The target is the Rv0623-like transcription factor from Shimia.

Target sequence: MTVDELLKQARNLSEEIKGTEGQERYDLHQKLHRAIENIRLQGGHVPAYLRDLDLDLVDEEVEDVFDNMPV

Starting nanobody, numbered sequentially rather than by an antibody scheme: QVKLEESGGGSVQTGGSLRLTCAASGRTDSIYIMGWFRQAPGKEREFVSGIIVLFNAGGYADSVKGRFTISRDNAKNTVDLQMNSLKPEDTAIYYCAALVRFSKGVAVENFQYWGQGTQVTVSS

Predicted starting complex, target first:
Amino acid sequence: MTVDELLKQARNLSEEIKGTEGQERYDLHQKLHRAIENIRLQGGHVPAYLRDLDLDLVDEEVEDVFDNMPV
Amino acid sequence: QVKLEESGGGSVQTGGSLRLTCAASGRTDSIYIMGWFRQAPGKEREFVSGIIVLFNAGGYADSVKGRFTISRDNAKNTVDLQMNSLKPEDTAIYYCAALVRFSKGVAVENFQYWGQGTQVTVSS
Repeated sequence: MTVDELLKQARNLSEEIKGTEGQERYDLHQKLHRAIENIRLQGGHVPAYLRDLDLDLVDEEVEDVFDNMPV
Repeated sequence: QVKLEESGGGSVQTGGSLRLTCAASGRTDSIYIMGWFRQAPGKEREFVSGIIVLFNAGGYADSVKGRFTISRDNAKNTVDLQMNSLKPEDTAIYYCAALVRFSKGVAVENFQYWGQGTQVTVSS
């Protein structure tokens, strides 16, 4: 995929993630994270709002997994 | 199938350092979390540290925060646990473990694959 196609995919994923939780949220974030990585590997620029969303979702997952929340 | 092999255990004096390595083979693309547990004699196996593989993002049990560092090498499918400022209470068998299903939390029962363990002994 080109950088422009990856950017369109990442923007669409950023909207789909809204209001999701659990496995669905993880699966969508996984796709968003990979799209951002692929943009960078091709030398493309990742808009700040997508980078910040990706980082926020990673932090959220780390807290969910490692902070000993009751299951 | 995922196969895990630990290395790097041994004996060290209080304040010393050790580095454990876990090598994963098989269906490693399915791994969600790789991590370390430990079990001291007469105690339950407890979580030490883990890494969410896709995001290369680690977490730690409170008892080891600031002293242990987990890292991953994607190219080699290895996870390392750097253990600094070791104390006698860190003496245990350390087990590598892999979790292949999305889960909230690092309970022992969530991990499907286990290494054979490596002994870490910290003397006074």

All structures and binding effects described here are computed predictions, not measurements.

Does p.Leu54Glu + p.Ala107Ser + p.Val108Ala make the starting binder's association with the target less stable?

Prediction: No, association becomes more stable. In the binder's CDR2 loop, Leu54 lies against target Gln30, His33 and Arg34. Glu54 gives up His33 but adds a hydrogen bond to Gln30 and a salt bridge to Arg34, so an acid plausibly suits this polar patch better. Binder positions 107 and 108, in CDR3, make no lasting contact before or after, though they may contribute. This mutant becomes the reference, the design on which further mutations are made.

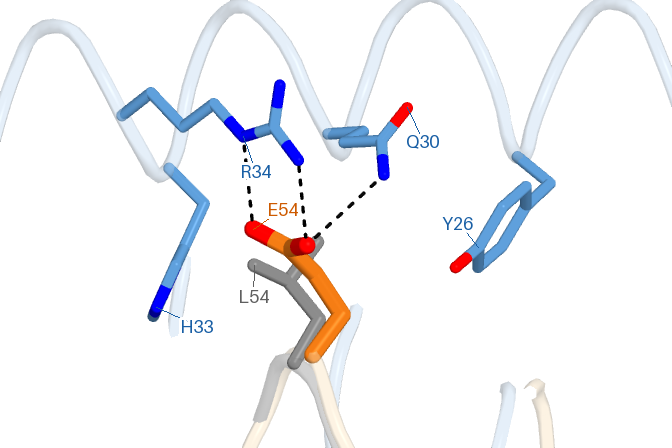
Binder p.Leu54Glu, with the old side chain gray, the new one orange, and target Tyr26, Gln30, His33 and Arg34 blue. These views use one predicted model apiece and draw its polar contacts as dashes; the text follows the consensus of the predictions, so the two can differ.

What does p.Tyr32Lys + p.Ile33Asn + p.Ala57Leu do to the interaction?

Prediction: It loosens it greatly, and the reference stays. In CDR1, Tyr32 rests on target Tyr26 and hydrogen-bonds to Glu61; Lys32 still meets Tyr26 but bonds to target Gln30 instead. Asn33 largely loses Ile33's hydrophobic contact with target Val65, while binder position 57 remains peripheral. The CDR1 losses seem to outweigh new backbone hydrogen bonds from CDR3.

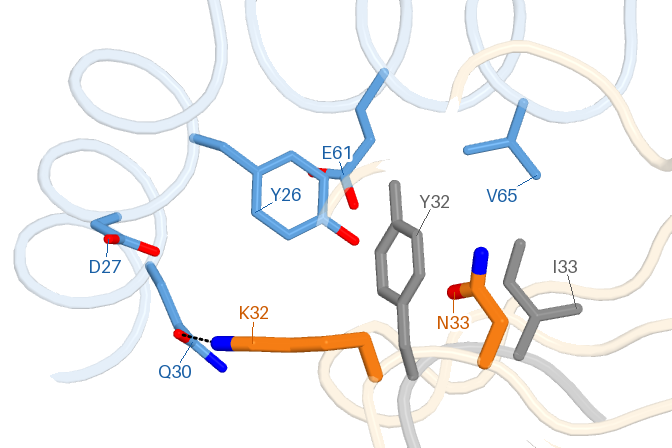
Binder p.Tyr32Lys + p.Ile33Asn with target Tyr26, Gln30, Glu61 and Val65.

Is binding enhanced by p.Gly58Thr + p.Phe102Met?

Prediction: No, it is essentially unaltered, and neither mutation is kept. In CDR3, Met102 covers target Gly22, Gln23 and Tyr26 as Phe102 does, suggesting that a long hydrophobic side chain can stand in for the ring. Thr58 in CDR2, like the glycine, only grazes target Val62 and Phe66.

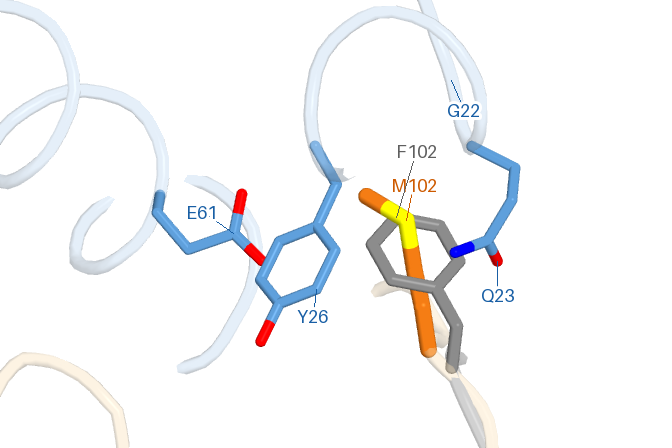
Binder p.Phe102Met with target Gly22, Gln23 and Tyr26.

Could you help me understand how p.Tyr32Phe + p.Ile51Trp affects recognition of the target?

Prediction: Recognition suffers badly, so the reference stands. Phe32 keeps target Tyr26 and reaches Val65, but lacks the hydroxyl that bonds to Glu61. In CDR2, Trp51 loses Ile51's faint touch on target Phe66, and its bulk may disturb the loop. Either mutation could be responsible.

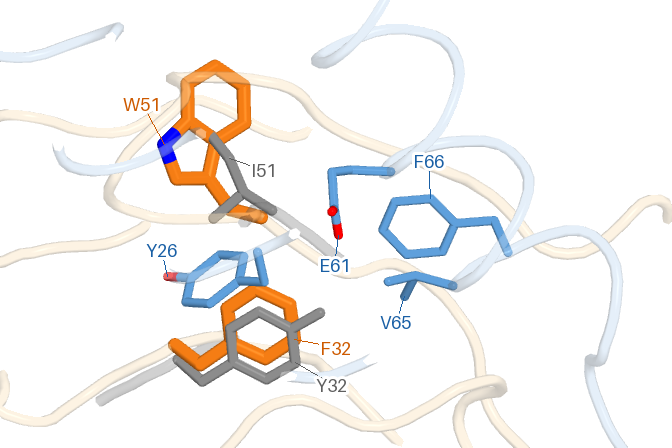
Binder p.Tyr32Phe + p.Ile51Trp with target Tyr26, Glu61, Val65 and Phe66.

How does p.Tyr32Asn + p.Phe102Thr stack up against the reference on binding?

Prediction: Behind it, and the mutant is dropped. Two binder rings that lean on target Tyr26 give way to small polar side chains: Asn32 has no stable contact, and Thr102 merely brushes target Gln23. The binder shifts its position, plausibly because it has lost much of its hold on this helix.

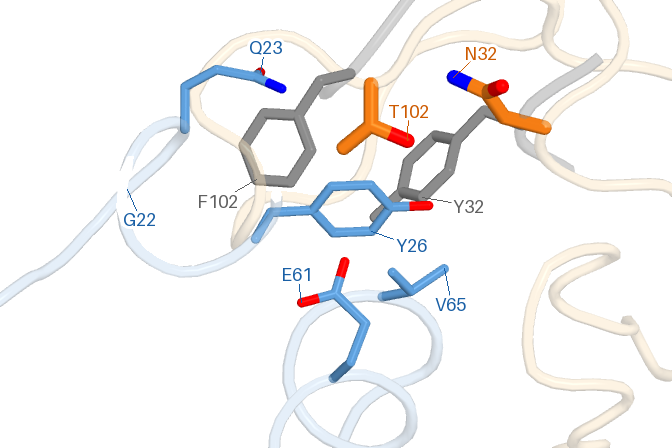
Binder p.Tyr32Asn + p.Phe102Thr with target Gly22, Gln23, Tyr26 and Glu61.

Does p.Tyr32Phe + p.Phe55Ser make the association less stable?

Prediction: Yes, far less stable, and the reference is retained. Its Phe55, in CDR2, spans two target helices, touching Tyr26, His29 and His33 on one and Val58 and Glu61 on the other. Serine is probably too small to do this, and Phe32 also forfeits the hydrogen bond to target Glu61. The mutant cannot be placed reliably on the target, so its contacts are unknown.

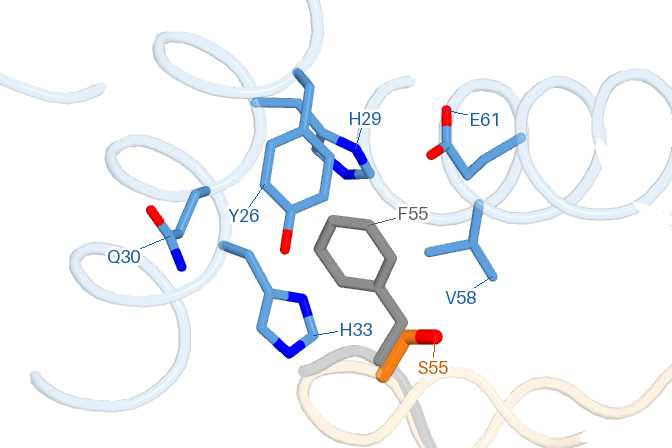
Binder p.Phe55Ser, laid onto the reference's pose, with target Tyr26, His29, His33, Val58 and Glu61.

What happens to the interaction with p.Tyr32Trp + p.Ile51Val + p.Phe55Pro?

Prediction: It loosens sharply, and nothing is carried forward. No trustworthy bound arrangement emerges, leaving only the old contacts to reason from. Proline removes Phe55's broad packing surface and may bend CDR2, while tryptophan lacks the hydroxyl that Tyr32 offers target Glu61. The share due to trimming binder Ile51 is unclear.

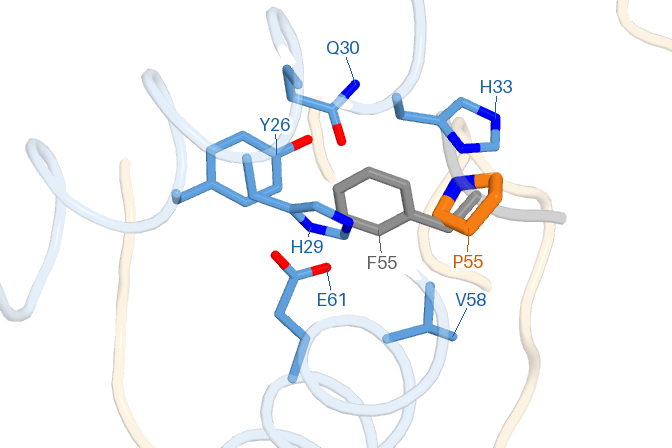
Binder p.Phe55Pro with target Tyr26, His29, His33 and Val58.

Does p.Phe55Leu + p.Gly59Ser + p.Ser103Phe enhance binding?

Prediction: No, binding is much diminished, and the reference stays. Leu55 reaches only target Gln30 and His33, no longer bridging the helices, and the binder moves. Two formerly marginal binder positions engage: Ser59 hydrogen-bonds to target Asp59 and meets Val62, and Phe103 meets target Gln23. These gains apparently cannot replace the ring at binder position 55.

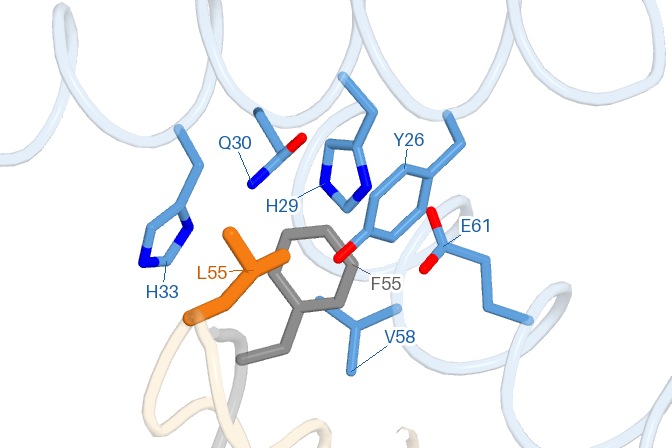
Binder p.Phe55Leu with target Tyr26, Gln30, His33 and Val58.

I wonder, what is the effect of p.Gly58Met + p.Gly59Pro on recognition?

Prediction: Recognition suffers severely, and both mutations are discarded. Met58 loses the glycine's light touch on target Val62 and Phe66, whereas Pro59 sits more fully against Phe66. The contacts do not explain so large a drop; perhaps CDR2 needs a backbone shape that this pair cannot adopt.

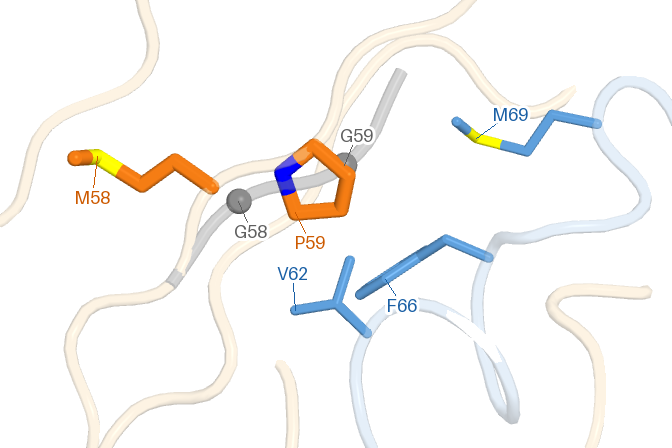
Binder p.Gly58Met + p.Gly59Pro with target Val62, Phe66 and Met69.

How does p.Glu54Ser + p.Ala57Lys compare with the reference on binding?

Prediction: It falls behind and is not kept. Ser54 hydrogen-bonds to target Tyr26 and Gln30 but loses Glu54's packing and salt bridge with Arg34. Lys57 presses on target Val58 and Val62, which alanine hardly reaches. A decline despite these added contacts suggests that the charge pair matters, although the lysine may carry its own cost.

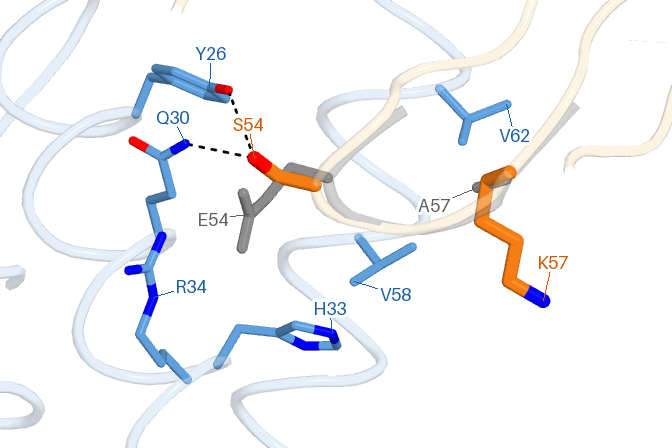
Binder p.Glu54Ser + p.Ala57Lys with target Tyr26, Gln30, Arg34, Val58 and Val62.

Is the association less stable with p.Ile52Leu + p.Gln112Asp?

Prediction: No, it becomes more stable, and this mutant is the new reference. In CDR2, Leu52 keeps Ile52's contacts with target Glu61, Val62 and Phe66 but lets go of Val65, and binder Phe55 no longer rests on target Glu61. Binder position 112 has no lasting contact in either form. The contacts leave the gain unexplained; leucine's different branching or the added negative charge might help.

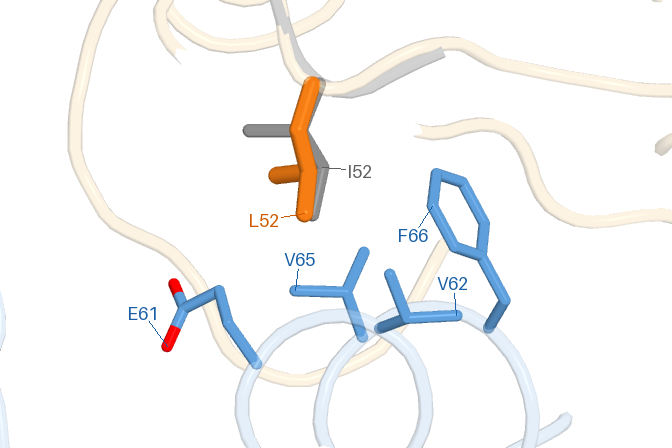
Binder p.Ile52Leu with target Glu61, Val62, Val65 and Phe66.

What does p.Phe102Tyr + p.Asn110Leu do to the interaction?

Prediction: Nothing notable; the interaction holds, and the reference is unchanged. Tyr102 lies on target Gly22, Gln23 and Tyr26 just as phenylalanine does, its hydroxyl finding no hydrogen bond to the target. Position 110 in CDR3 stays out of steady contact.

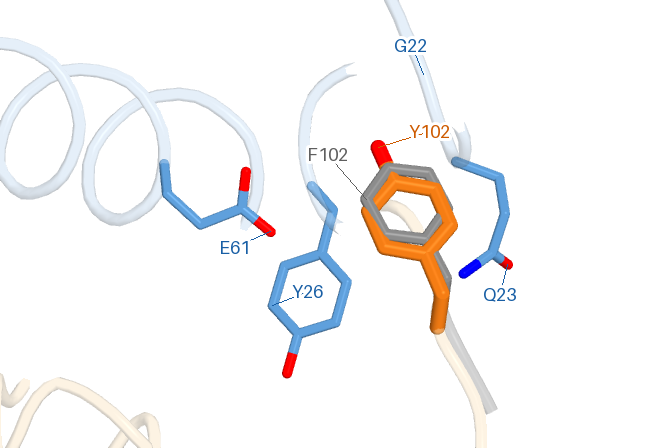
Binder p.Phe102Tyr with target Gly22, Gln23 and Tyr26.

Is binding enhanced by p.Ile33Leu + p.Met34Ile?

Prediction: No, it is much the same, and the mutant is set aside. Leu33 exchanges a glancing contact with target Val65 for packing against Phe66, while its CDR1 neighbour at 34 engages the target in neither form. This hydrophobic patch seems to accept either branched side chain.

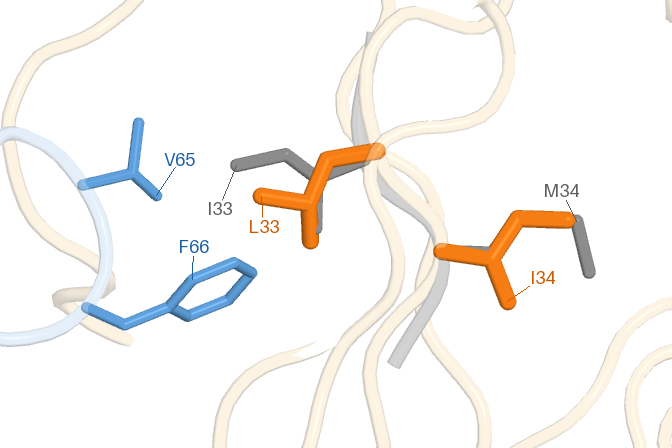
Binder p.Ile33Leu + p.Met34Ile with target Val65 and Phe66.

Can you explain what p.Gly50Arg + p.Gly58Lys means for recognition?

Prediction: Recognition suffers greatly, so the reference stands. Both CDR2 glycines lie at the edge of target Phe66, with Gly58 also near target Val62. Long, positively charged side chains could crowd this greasy surface and be costly to bury. That remains an inference, since the mutant's placement is too uncertain to show contacts.

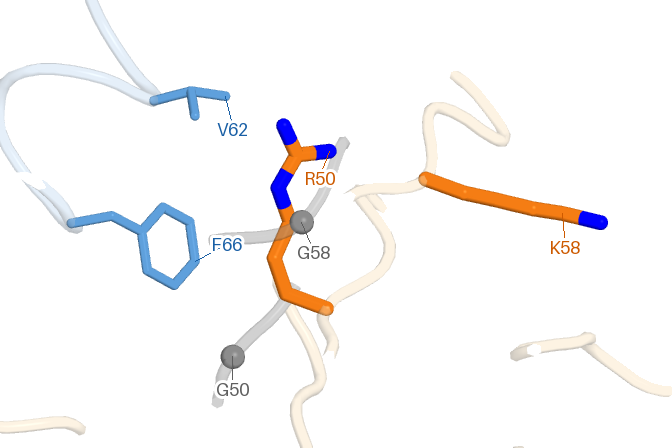
Binder p.Gly50Arg + p.Gly58Lys with target Val62 and Phe66.

Where does p.Tyr32Ile + p.Leu52His stand against the reference on binding?

Prediction: Far behind it, and neither mutation is kept. Ile32 retains target Tyr26 but cannot hydrogen-bond to Glu61. Where Leu52 nestles against target Glu61, Val62 and Phe66, the more polar His52 only skims the surface. Binder Glu54 also loses its hydrogen bond to target Gln30 and its packing there and on Arg34, so the disturbance appears to spread along CDR2 despite some new contacts elsewhere.

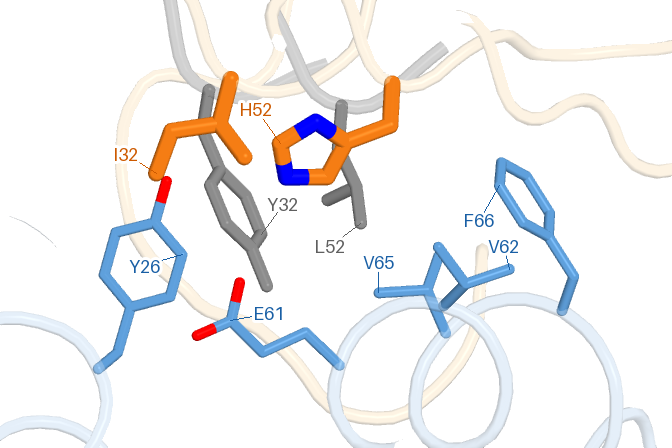
Binder p.Tyr32Ile + p.Leu52His with target Tyr26, Glu61, Val62 and Phe66.

Does p.Tyr32Asn + p.Gly59Asp make the association less stable?

Prediction: Yes, it becomes less stable, and the reference stays. Asn32 touches target Tyr26 without bonding to Glu61. Binder Asp59 gains packing on target Val62 and Phe66 but comes close to target Asp67, where like charges may repel. Binder Glu54 also loses its hydrogen bond to target Gln30. Added hydrophobic contact seems not to offset these costs.

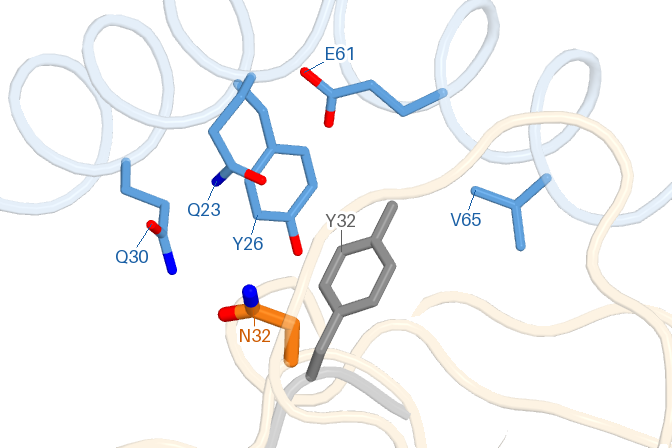
Binder p.Tyr32Asn with target Tyr26, Gln30 and Glu61.

What does p.Arg101Gln + p.Phe102Tyr do to the interaction?

Prediction: It tightens it, and the mutant becomes the reference. Tyr102 keeps the ring's contacts with target Gly22, Gln23 and Tyr26, and binder position 101 has no steady contact before or after. Further along CDR3, Val106 moves from target Phe66 to Val65, and Phe111 gains target Met69. Because p.Phe102Tyr also appears in a mutant that comes out level, p.Arg101Gln may help indirectly by resettling the loop, but no mutant isolates it.

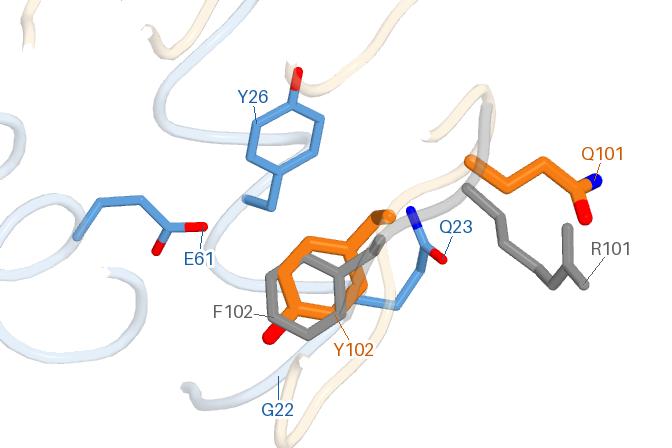
Binder p.Arg101Gln + p.Phe102Tyr with target Gly22, Gln23, Tyr26 and Glu61.

Which design comes out best overall?

This last reference, which is predicted to bind far better than the starting nanobody. It carries p.Ile52Leu + p.Leu54Glu + p.Arg101Gln + p.Phe102Tyr + p.Ala107Ser + p.Val108Ala + p.Gln112Asp.

Final sequence: QVKLEESGGGSVQTGGSLRLTCAASGRTDSIYIMGWFRQAPGKEREFVSGILVEFNAGGYADSVKGRFTISRDNAKNTVDLQMNSLKPEDTAIYYCAALVQYSKGVSAENFDYWGQGTQVTVSS

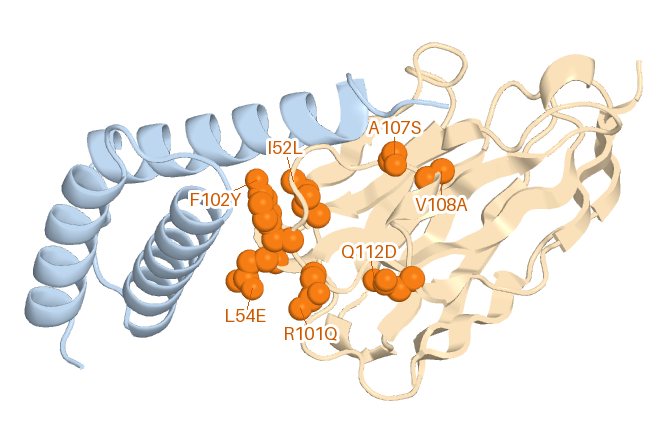
The whole final complex, with the target pale blue, the binder pale orange and side chains that differ from the start as orange spheres.

What does this target want from a binder?

The predictions favor large side chains gathered around target Tyr26. The binder supplies Tyr32, whose hydroxyl also reaches target Glu61; Phe55, which spans both helices; and tyrosine, phenylalanine or methionine at 102. Beside them, the predictions favor glutamate at binder position 54, facing target Gln30 and Arg34. The target's hydrophobic stretch of Val62, Val65, Phe66 and Met69 is met by nonpolar binder residues: isoleucine or leucine at 33, Phe47, Leu52, Val106 and Phe111.

Every mutant that replaces binder Tyr32 or Phe55 is predicted to bind worse, though each carries more than one mutation. With the same caution, the predictions argue against giving the binder threonine at 102, histidine at 52, serine at 54, long basic side chains at 50 and 58, or a replacement for Gly59.